# Editing a minibinder against an HPt domain protein

The starting design is a 92-residue helical minibinder, set against an HPt domain-containing protein from a Crocinitomicaceae bacterium. Every complex described here is a model, and every binding outcome is a prediction drawn from it.

Target sequence: MSGNDQEFINEFLQLFIKNNREYLKEMNQAFELKNWAQVKFCAHKIKPSIMVIHAEALNQPILDLNEFAGKQENLEKIPSLMGLLNTKLPVIFNALKDEIK

Starting binder: MEELFEELLEALAEMYPEDDAEEVKEDVRESMNNAKSPRLKNYYSQFLDFLNSEEGFTKDRFMRFFSTKDALDVMIAFAEAIDRVYKRVGLN

A model of the two together, with the target as the first chain:
């Protein structure tokens, strides 16, 4: 891969990680404020990234989080869903950041 | 590569038949606007054009798009990075 191709791939990875970190941060802030509409929005924005990286253990949790926040049902289950995302996603994003050359 | 390609097809198919199709296009447009280099902006612009086509989502369309240089480079590099991440942190 040429130096120009590496810079292109680096920027792609940087933007992918940045966007998802920002949505996770916003989702945590929304959760603390019990802003369920914003939790739903952030979960929806993260969902495609979970699918693309094949974090299969997070597929159903992100769908549940989007549904529960959106319908404002099963809200007592949201803290554990947030906990799972906050445990798994930063590890994945940090590992992806290490692939940037 | 065929594994990542099939996985990308599944992810896109899950996003597209439903109420969220316009939201996916807006996500791609946002990425295009936030990209700093002309090359990455162009990649997202081409991806947005691919998403806006009325031809539908077939394997042949995906293969044609991801055979273009920039899309192929992203797919390969992302797949390799994801594979290495899986080996380090055990994603499943």
């Amino acid at each position: 891969m040429s130096g120009n191709d590496q810079e292109f791939i680096n920027e792609f990875l940087q933007l992918f990680i940045k966007n998802n970190r920002e949505y996770l941060k916003e989702m945590n802030q929304a959760f603390e404020l019990k802003n369920w509409a914003q939790v739903k929005f952030c979960a929806h924005k993260i969902k495609p990234s979970i699918m693309v990286i094949h974090a299969e253990a997070l597929n159903q949790p992100i769908l549940d989080l989007n549904e529960f926040a959106g319908k404002q049902e099963n809200l007592e289950k949201i803290p554990s869903l947030m906990g799972l995302l906050n445990t798994k996603l930063p590890v994945i994003f940090n590992a992806l950041k290490d692939e940037i050359k | 590569m065929e594994e990542l390609f099939e996985e990308l097809l599944e992810a896109l198919a899950e996003m597209y038949p439903e109420d969220d199709a316009e939201e996916v296009k807006e996500d791609v447009r946002e990425s295009m606007n936030n990209a700093k280099s002309p090359r990455l902006k162009n990649y997202y612009s081409q991806f947005l054009d691919f998403l806006n086509s009325e031809e539908g989502f077939t394997k042949d369309r995906f293969m044609r798009f991801f055979s273009t240089k920039d899309a192929l480079d992203v797919m390969i590099a992302f797949a390799e990075a994801i594979d290495r991440v899986y080996k380090r942190v055990g994603l499943n």

The binder's third and fifth helices cover the target's Phe8 and Phe12, with the fifth continuing toward target Glu99. Its first helix lies along target Pro48, Met51, Val52 and His54, while its second reaches target His44 and Lys45. Each mutant is built on, and compared with, the best design so far, called the template.

## N92F

N92F leaves the prediction essentially level. The binder's last residue goes from grazing target Ala57 to making a backbone hydrogen bond with it and resting against target His54, Ala55 and Ile92. Contacts lost elsewhere, including binder Leu91's with that same Ile92, may cancel the benefit.

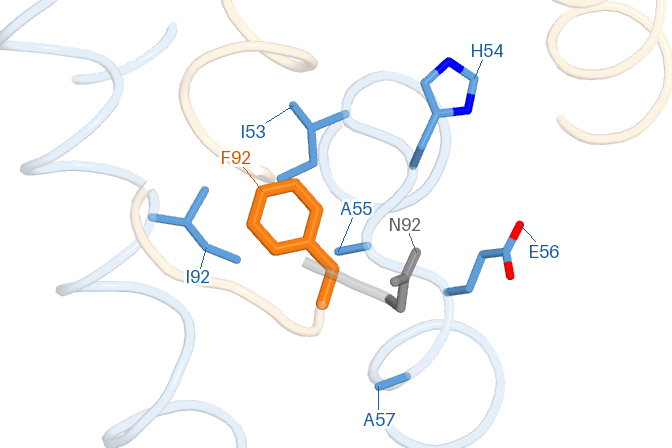
N92F beside target His54, Ala55, Ala57 and Ile92, with the old side chain gray, the new one orange and target residues blue. In every panel, a dashed line is a polar contact in that particular model; the text follows the consensus of the predictions, so the two can differ.

## V74L

V74L brings a predicted gain and becomes the template. Valine, on the binder's fifth helix, already touches target Phe8 and Phe12, and leucine adds Ile9. The longer side chain probably fills this hydrophobic patch more completely. Charges also shift: binder Glu18 pairs with target Lys47, while target Asp5 loses both a salt bridge to binder Lys69 and an unfavorable neighbor in binder Asp73.

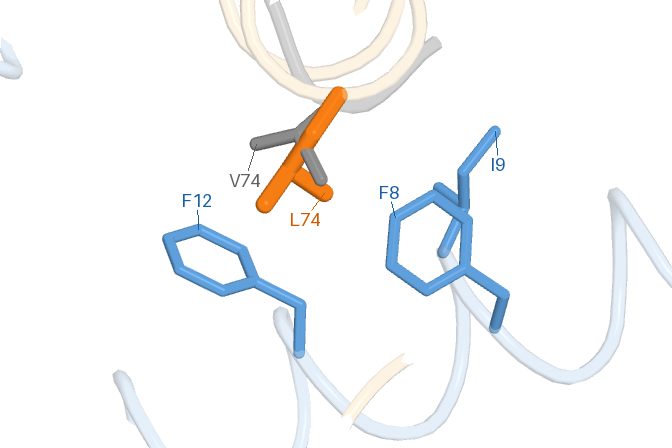
V74L with target Phe8, Ile9 and Phe12.

## D20P

With D20P, the prediction hardly moves, and the template stands. Neither aspartate nor proline at this binder loop position keeps a steady hold on the target, which may be why removing the charge matters little.

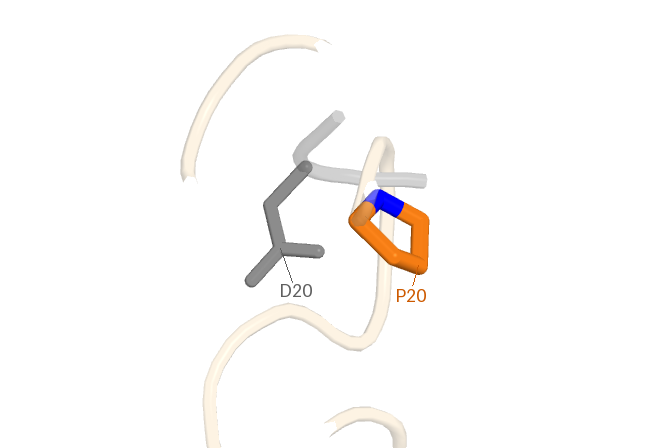
D20P, with the old binder overlaid on the new pose and no target residue near enough to draw.

## L12E

L12E comes out about even. Leucine on the binder's first helix only brushes target Val52, whereas glutamate lies against it. A charged group is a poor partner for valine, but there is little leucine contact to lose.

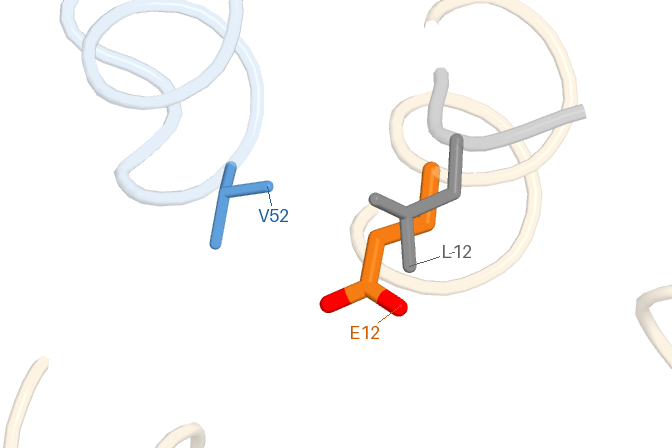
L12E next to target Val52.

## L8M and A35Y

Together, L8M and A35Y produce a large predicted loss. Methionine keeps leucine's contact with target Val52. In the binder loop, Ala35 just skims target Glu11 and Leu15, while tyrosine presses against both and Phe12. The ring could be crowding that site, but the added contacts don't explain the loss, and neither edit is tested alone.

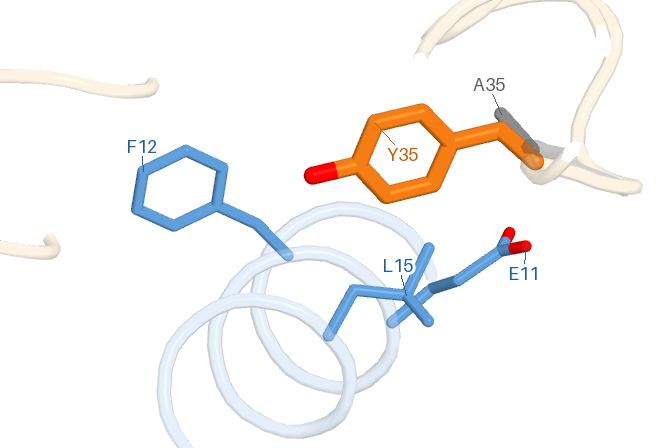
A35Y against target Glu11, Phe12 and Leu15.

## E7D and N34M

The mutant carrying E7D and N34M ties with the template in the prediction. The shorter aspartate still touches target His54 but loses the hydrogen bond to it. Methionine, on the binder's second helix, replaces a glancing contact with target Glu11 by packing against Leu15 and Lys18. These changes may offset each other, or both may be minor.

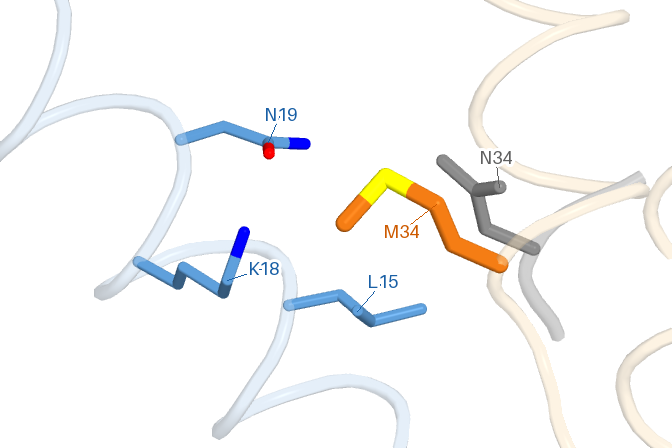
N34M near target Leu15, Lys18 and Asn19.

## F78W and R84H

Pairing F78W with R84H makes no clear predicted difference. Tryptophan retains phenylalanine's contacts with target Phe12, Leu13, Phe16 and Val52, adds Ile53 and Leu96, and hydrogen-bonds to Val52's backbone. Histidine trades arginine's salt bridge with target Glu99 for a hydrogen bond. The pocket seems to accept a larger ring, though the weaker charge pairing may mask any benefit.

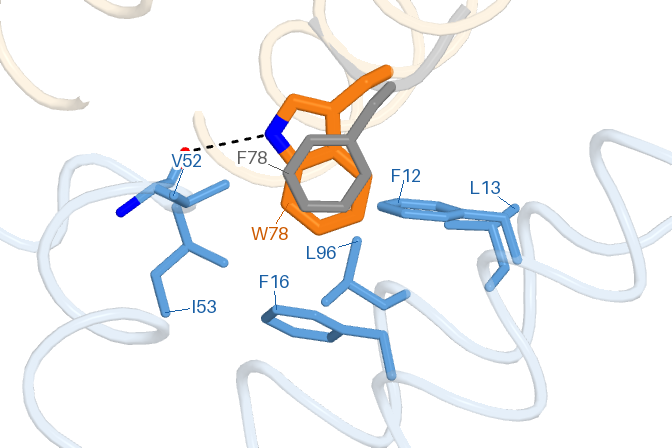
F78W among target Phe12, Leu13, Phe16, Val52, Ile53 and Leu96.

## L40I and Y44T

L40I with Y44T falls far behind in the prediction, and its placement is too uncertain to read new contacts from. In the template, binder Leu40 covers target Phe8, Glu11 and Phe12, and binder Tyr44 also meets Phe12. Both replacements branch close to the backbone, which suits a helix less well, and threonine lacks the aromatic ring. Either could unsettle the third helix's fit.

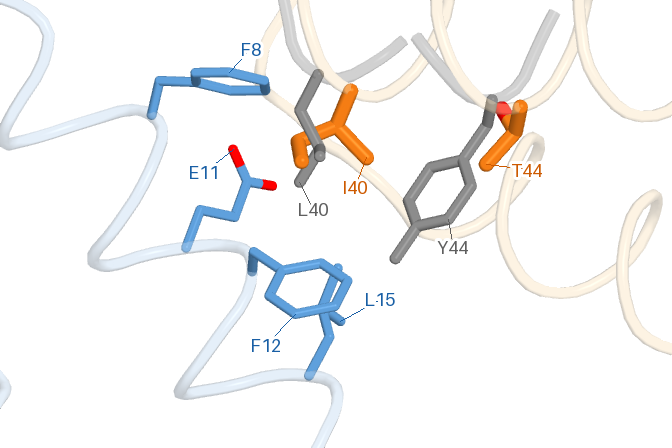
L40I and Y44T with target Phe8, Glu11, Phe12 and Leu15.

## D70G

D70G gives a predicted loss. Aspartate and glycine alike make only marginal contact with target Phe8, so direct contacts don't account for it. Glycine's flexibility may loosen the binder's fifth helix.

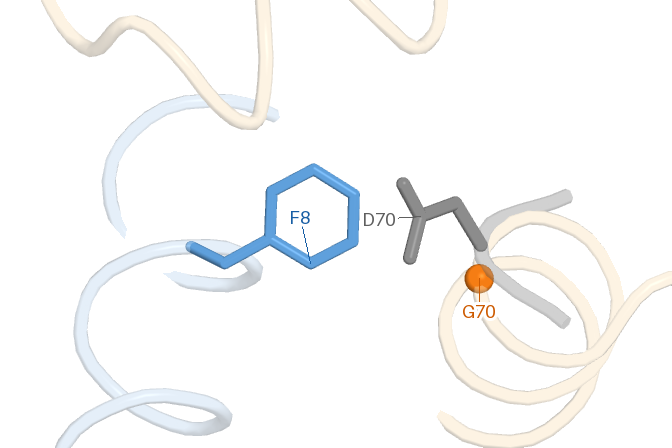
D70G near target Phe8.

## K36N and A77N

The prediction holds steady for K36N plus A77N. Binder residue 36 hydrogen-bonds to target Glu11 through its backbone, which asparagine does as readily as lysine. At binder position 77, asparagine touches target Ile9 just as alanine does, reaching nothing new.

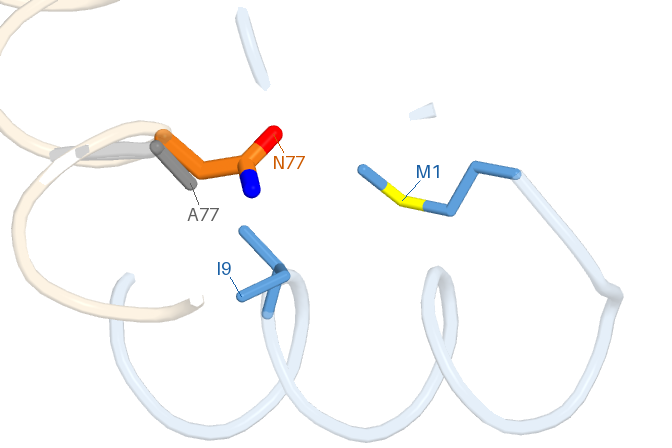
A77N beside target Met1 and Ile9.

## M15L

M15L is a draw in the prediction. Leucine on the binder's first helix keeps methionine's contact with target Pro48 and adds Met51. Meanwhile, the second helix loses a hydrogen bond to target His44 and packing against Lys45, perhaps evening things out.

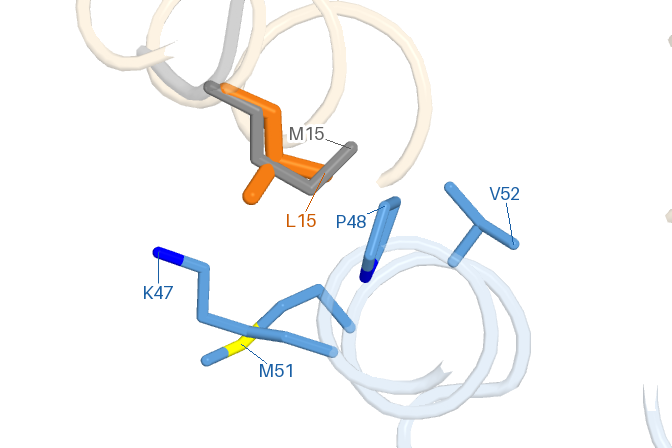
M15L with target Lys47, Pro48, Met51 and Val52.

## S31N and A77L

S31N and A77L together come out ahead in the prediction, making this mutant the template. Serine on the binder's second helix scarcely reaches target Asn19, while the longer asparagine forms a hydrogen bond with it. Leucine extends alanine's contact with target Ile9 to Met1 and Asp5, a reach that the earlier asparagine at 77 lacks. Binder Arg39 also gains a hydrogen bond to target Asn4. Better polar pairing and broader packing are both plausible causes, and their shares can't be separated.

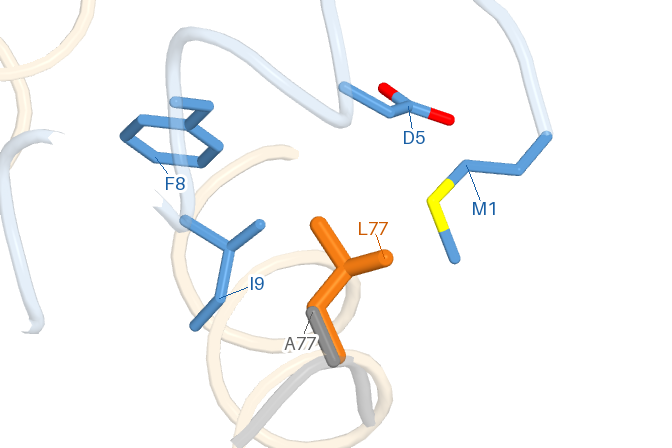
A77L alongside target Met1, Asp5, Phe8 and Ile9.

## V89L

V89L yields neither a predicted gain nor a loss. Near the end of the binder's fifth helix, leucine adds target Val91 to valine's contact with Ala95. Binder Leu91 lets go of target Ile92, however, so packing may simply be redistributed.

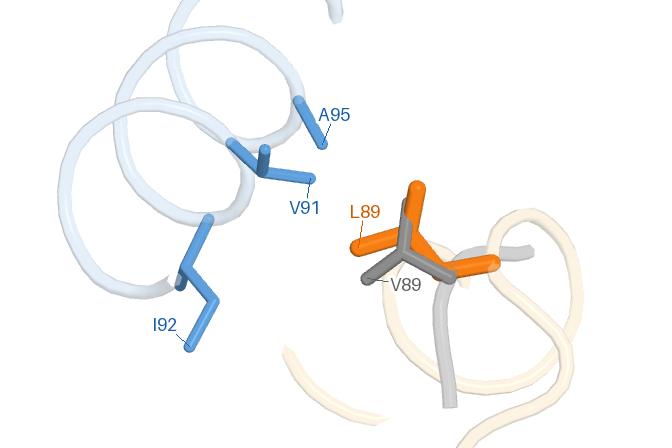
V89L near target Val91, Ile92 and Ala95.

## M15I

M15I also finishes level in the prediction. Like leucine before it, isoleucine touches target Met51 as well as methionine's partner, Pro48. This binder position appears indifferent among the three hydrophobic shapes.

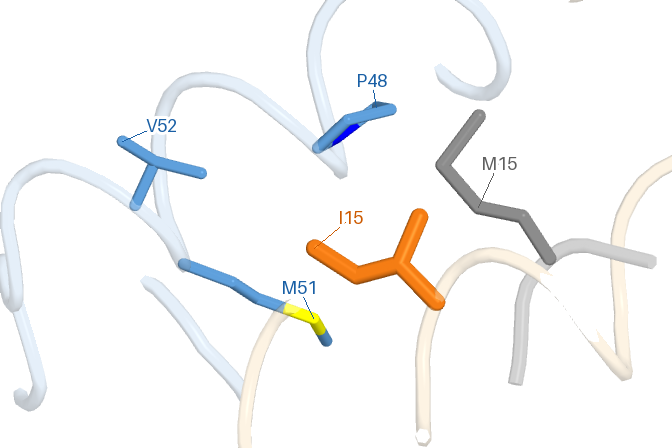
M15I with target Pro48, Met51 and Val52.

## N31E and L40A

A large predicted loss follows from N31E and L40A. Glutamate preserves the hydrogen bond to target Asn19 and adds contact with Leu15. Alanine retains only target Phe8, giving up leucine's contacts with Glu11 and Phe12. Hydrogen bonds from binder Ser37's side chain and Arg39 to the target disappear too. Lost packing at binder position 40 is the likelier cause, though the new charge at 31 could contribute.

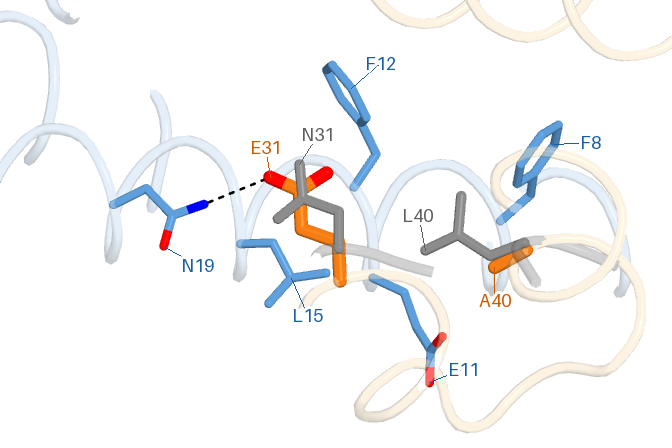
L40A and N31E with target Phe8, Glu11, Phe12, Leu15 and Asn19.

## A11L

A11L changes little in the prediction. Alanine on the binder's first helix already rests on target Met51, and the bulkier leucine finds no further partner.

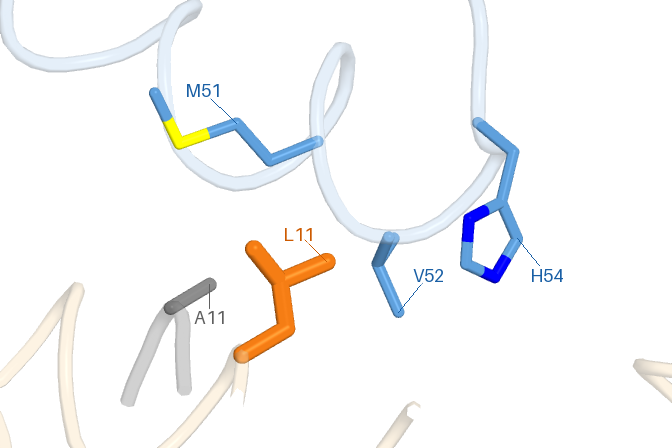
A11L beside target Met51, Val52 and His54.

## L8A

L8A keeps pace with the template in the prediction. Alanine surrenders leucine's packing against target Val52 and only grazes His54, suggesting that this packing is dispensable. That points toward A35Y in the earlier L8M pairing, without proving it.

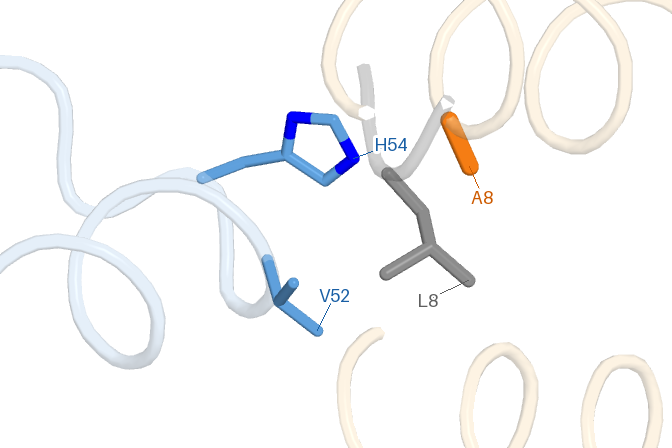
L8A near target Val52 and His54.

## E7R

E7R leaves predicted binding about where it was. Arginine, like glutamate, touches target His54 and hydrogen-bonds to it. Since the charge reverses with so little effect, electrostatics probably count for little at this binder position.

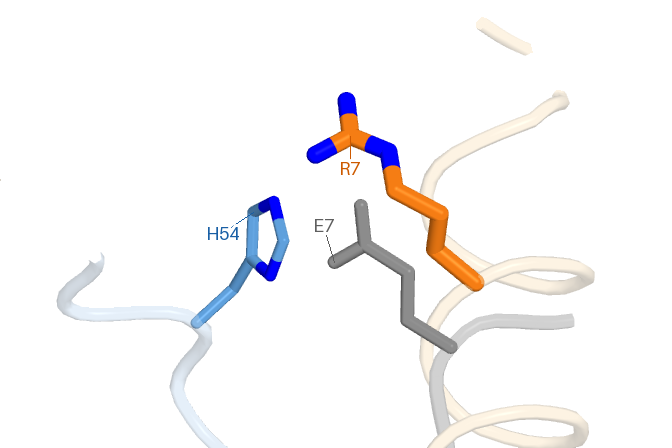
E7R by target His54, with the old binder overlaid on the new pose.

## The final design: S31N, V74L and A77L

The best design carries S31N, V74L and A77L. It comes out far ahead of the start in the prediction, with a confidently modeled interface.

Final binder: MEELFEELLEALAEMYPEDDAEEVKEDVRENMNNAKSPRLKNYYSQFLDFLNSEEGFTKDRFMRFFSTKDALDLMILFAEAIDRVYKRVGLN

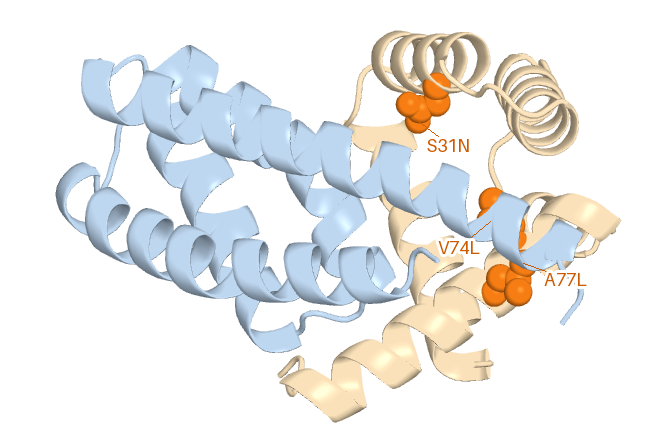
The final complex, with the target pale blue, the binder pale orange and the side chains that differ from the start as orange spheres.

## What this target wants

The predictions favor close hydrophobic coverage of target Phe8, Ile9 and Phe12. On the binder, that means leucine at 74, the only edit to bring a predicted gain alone, along with Leu40, Tyr44 and an aromatic ring at 78. Leu77 extends that coverage and is favored jointly with Asn31, a hydrogen-bond partner for target Asn19.

Around this core, the modeled binder pairs Arg39 with target Asp5, Asp27 with target Lys45, and Arg84 and Arg88 with target Glu99, while its loop backbone holds target Glu11. These contacts are mostly untested individually. The binder's first helix and C-terminal end accept varied side chains, but extra contacts there bring no predicted gain.

The predictions argue against glycine at binder position 70. They also suggest caution over replacing Leu40 or Tyr44 and putting a large ring at 35, although those warnings all come from paired edits.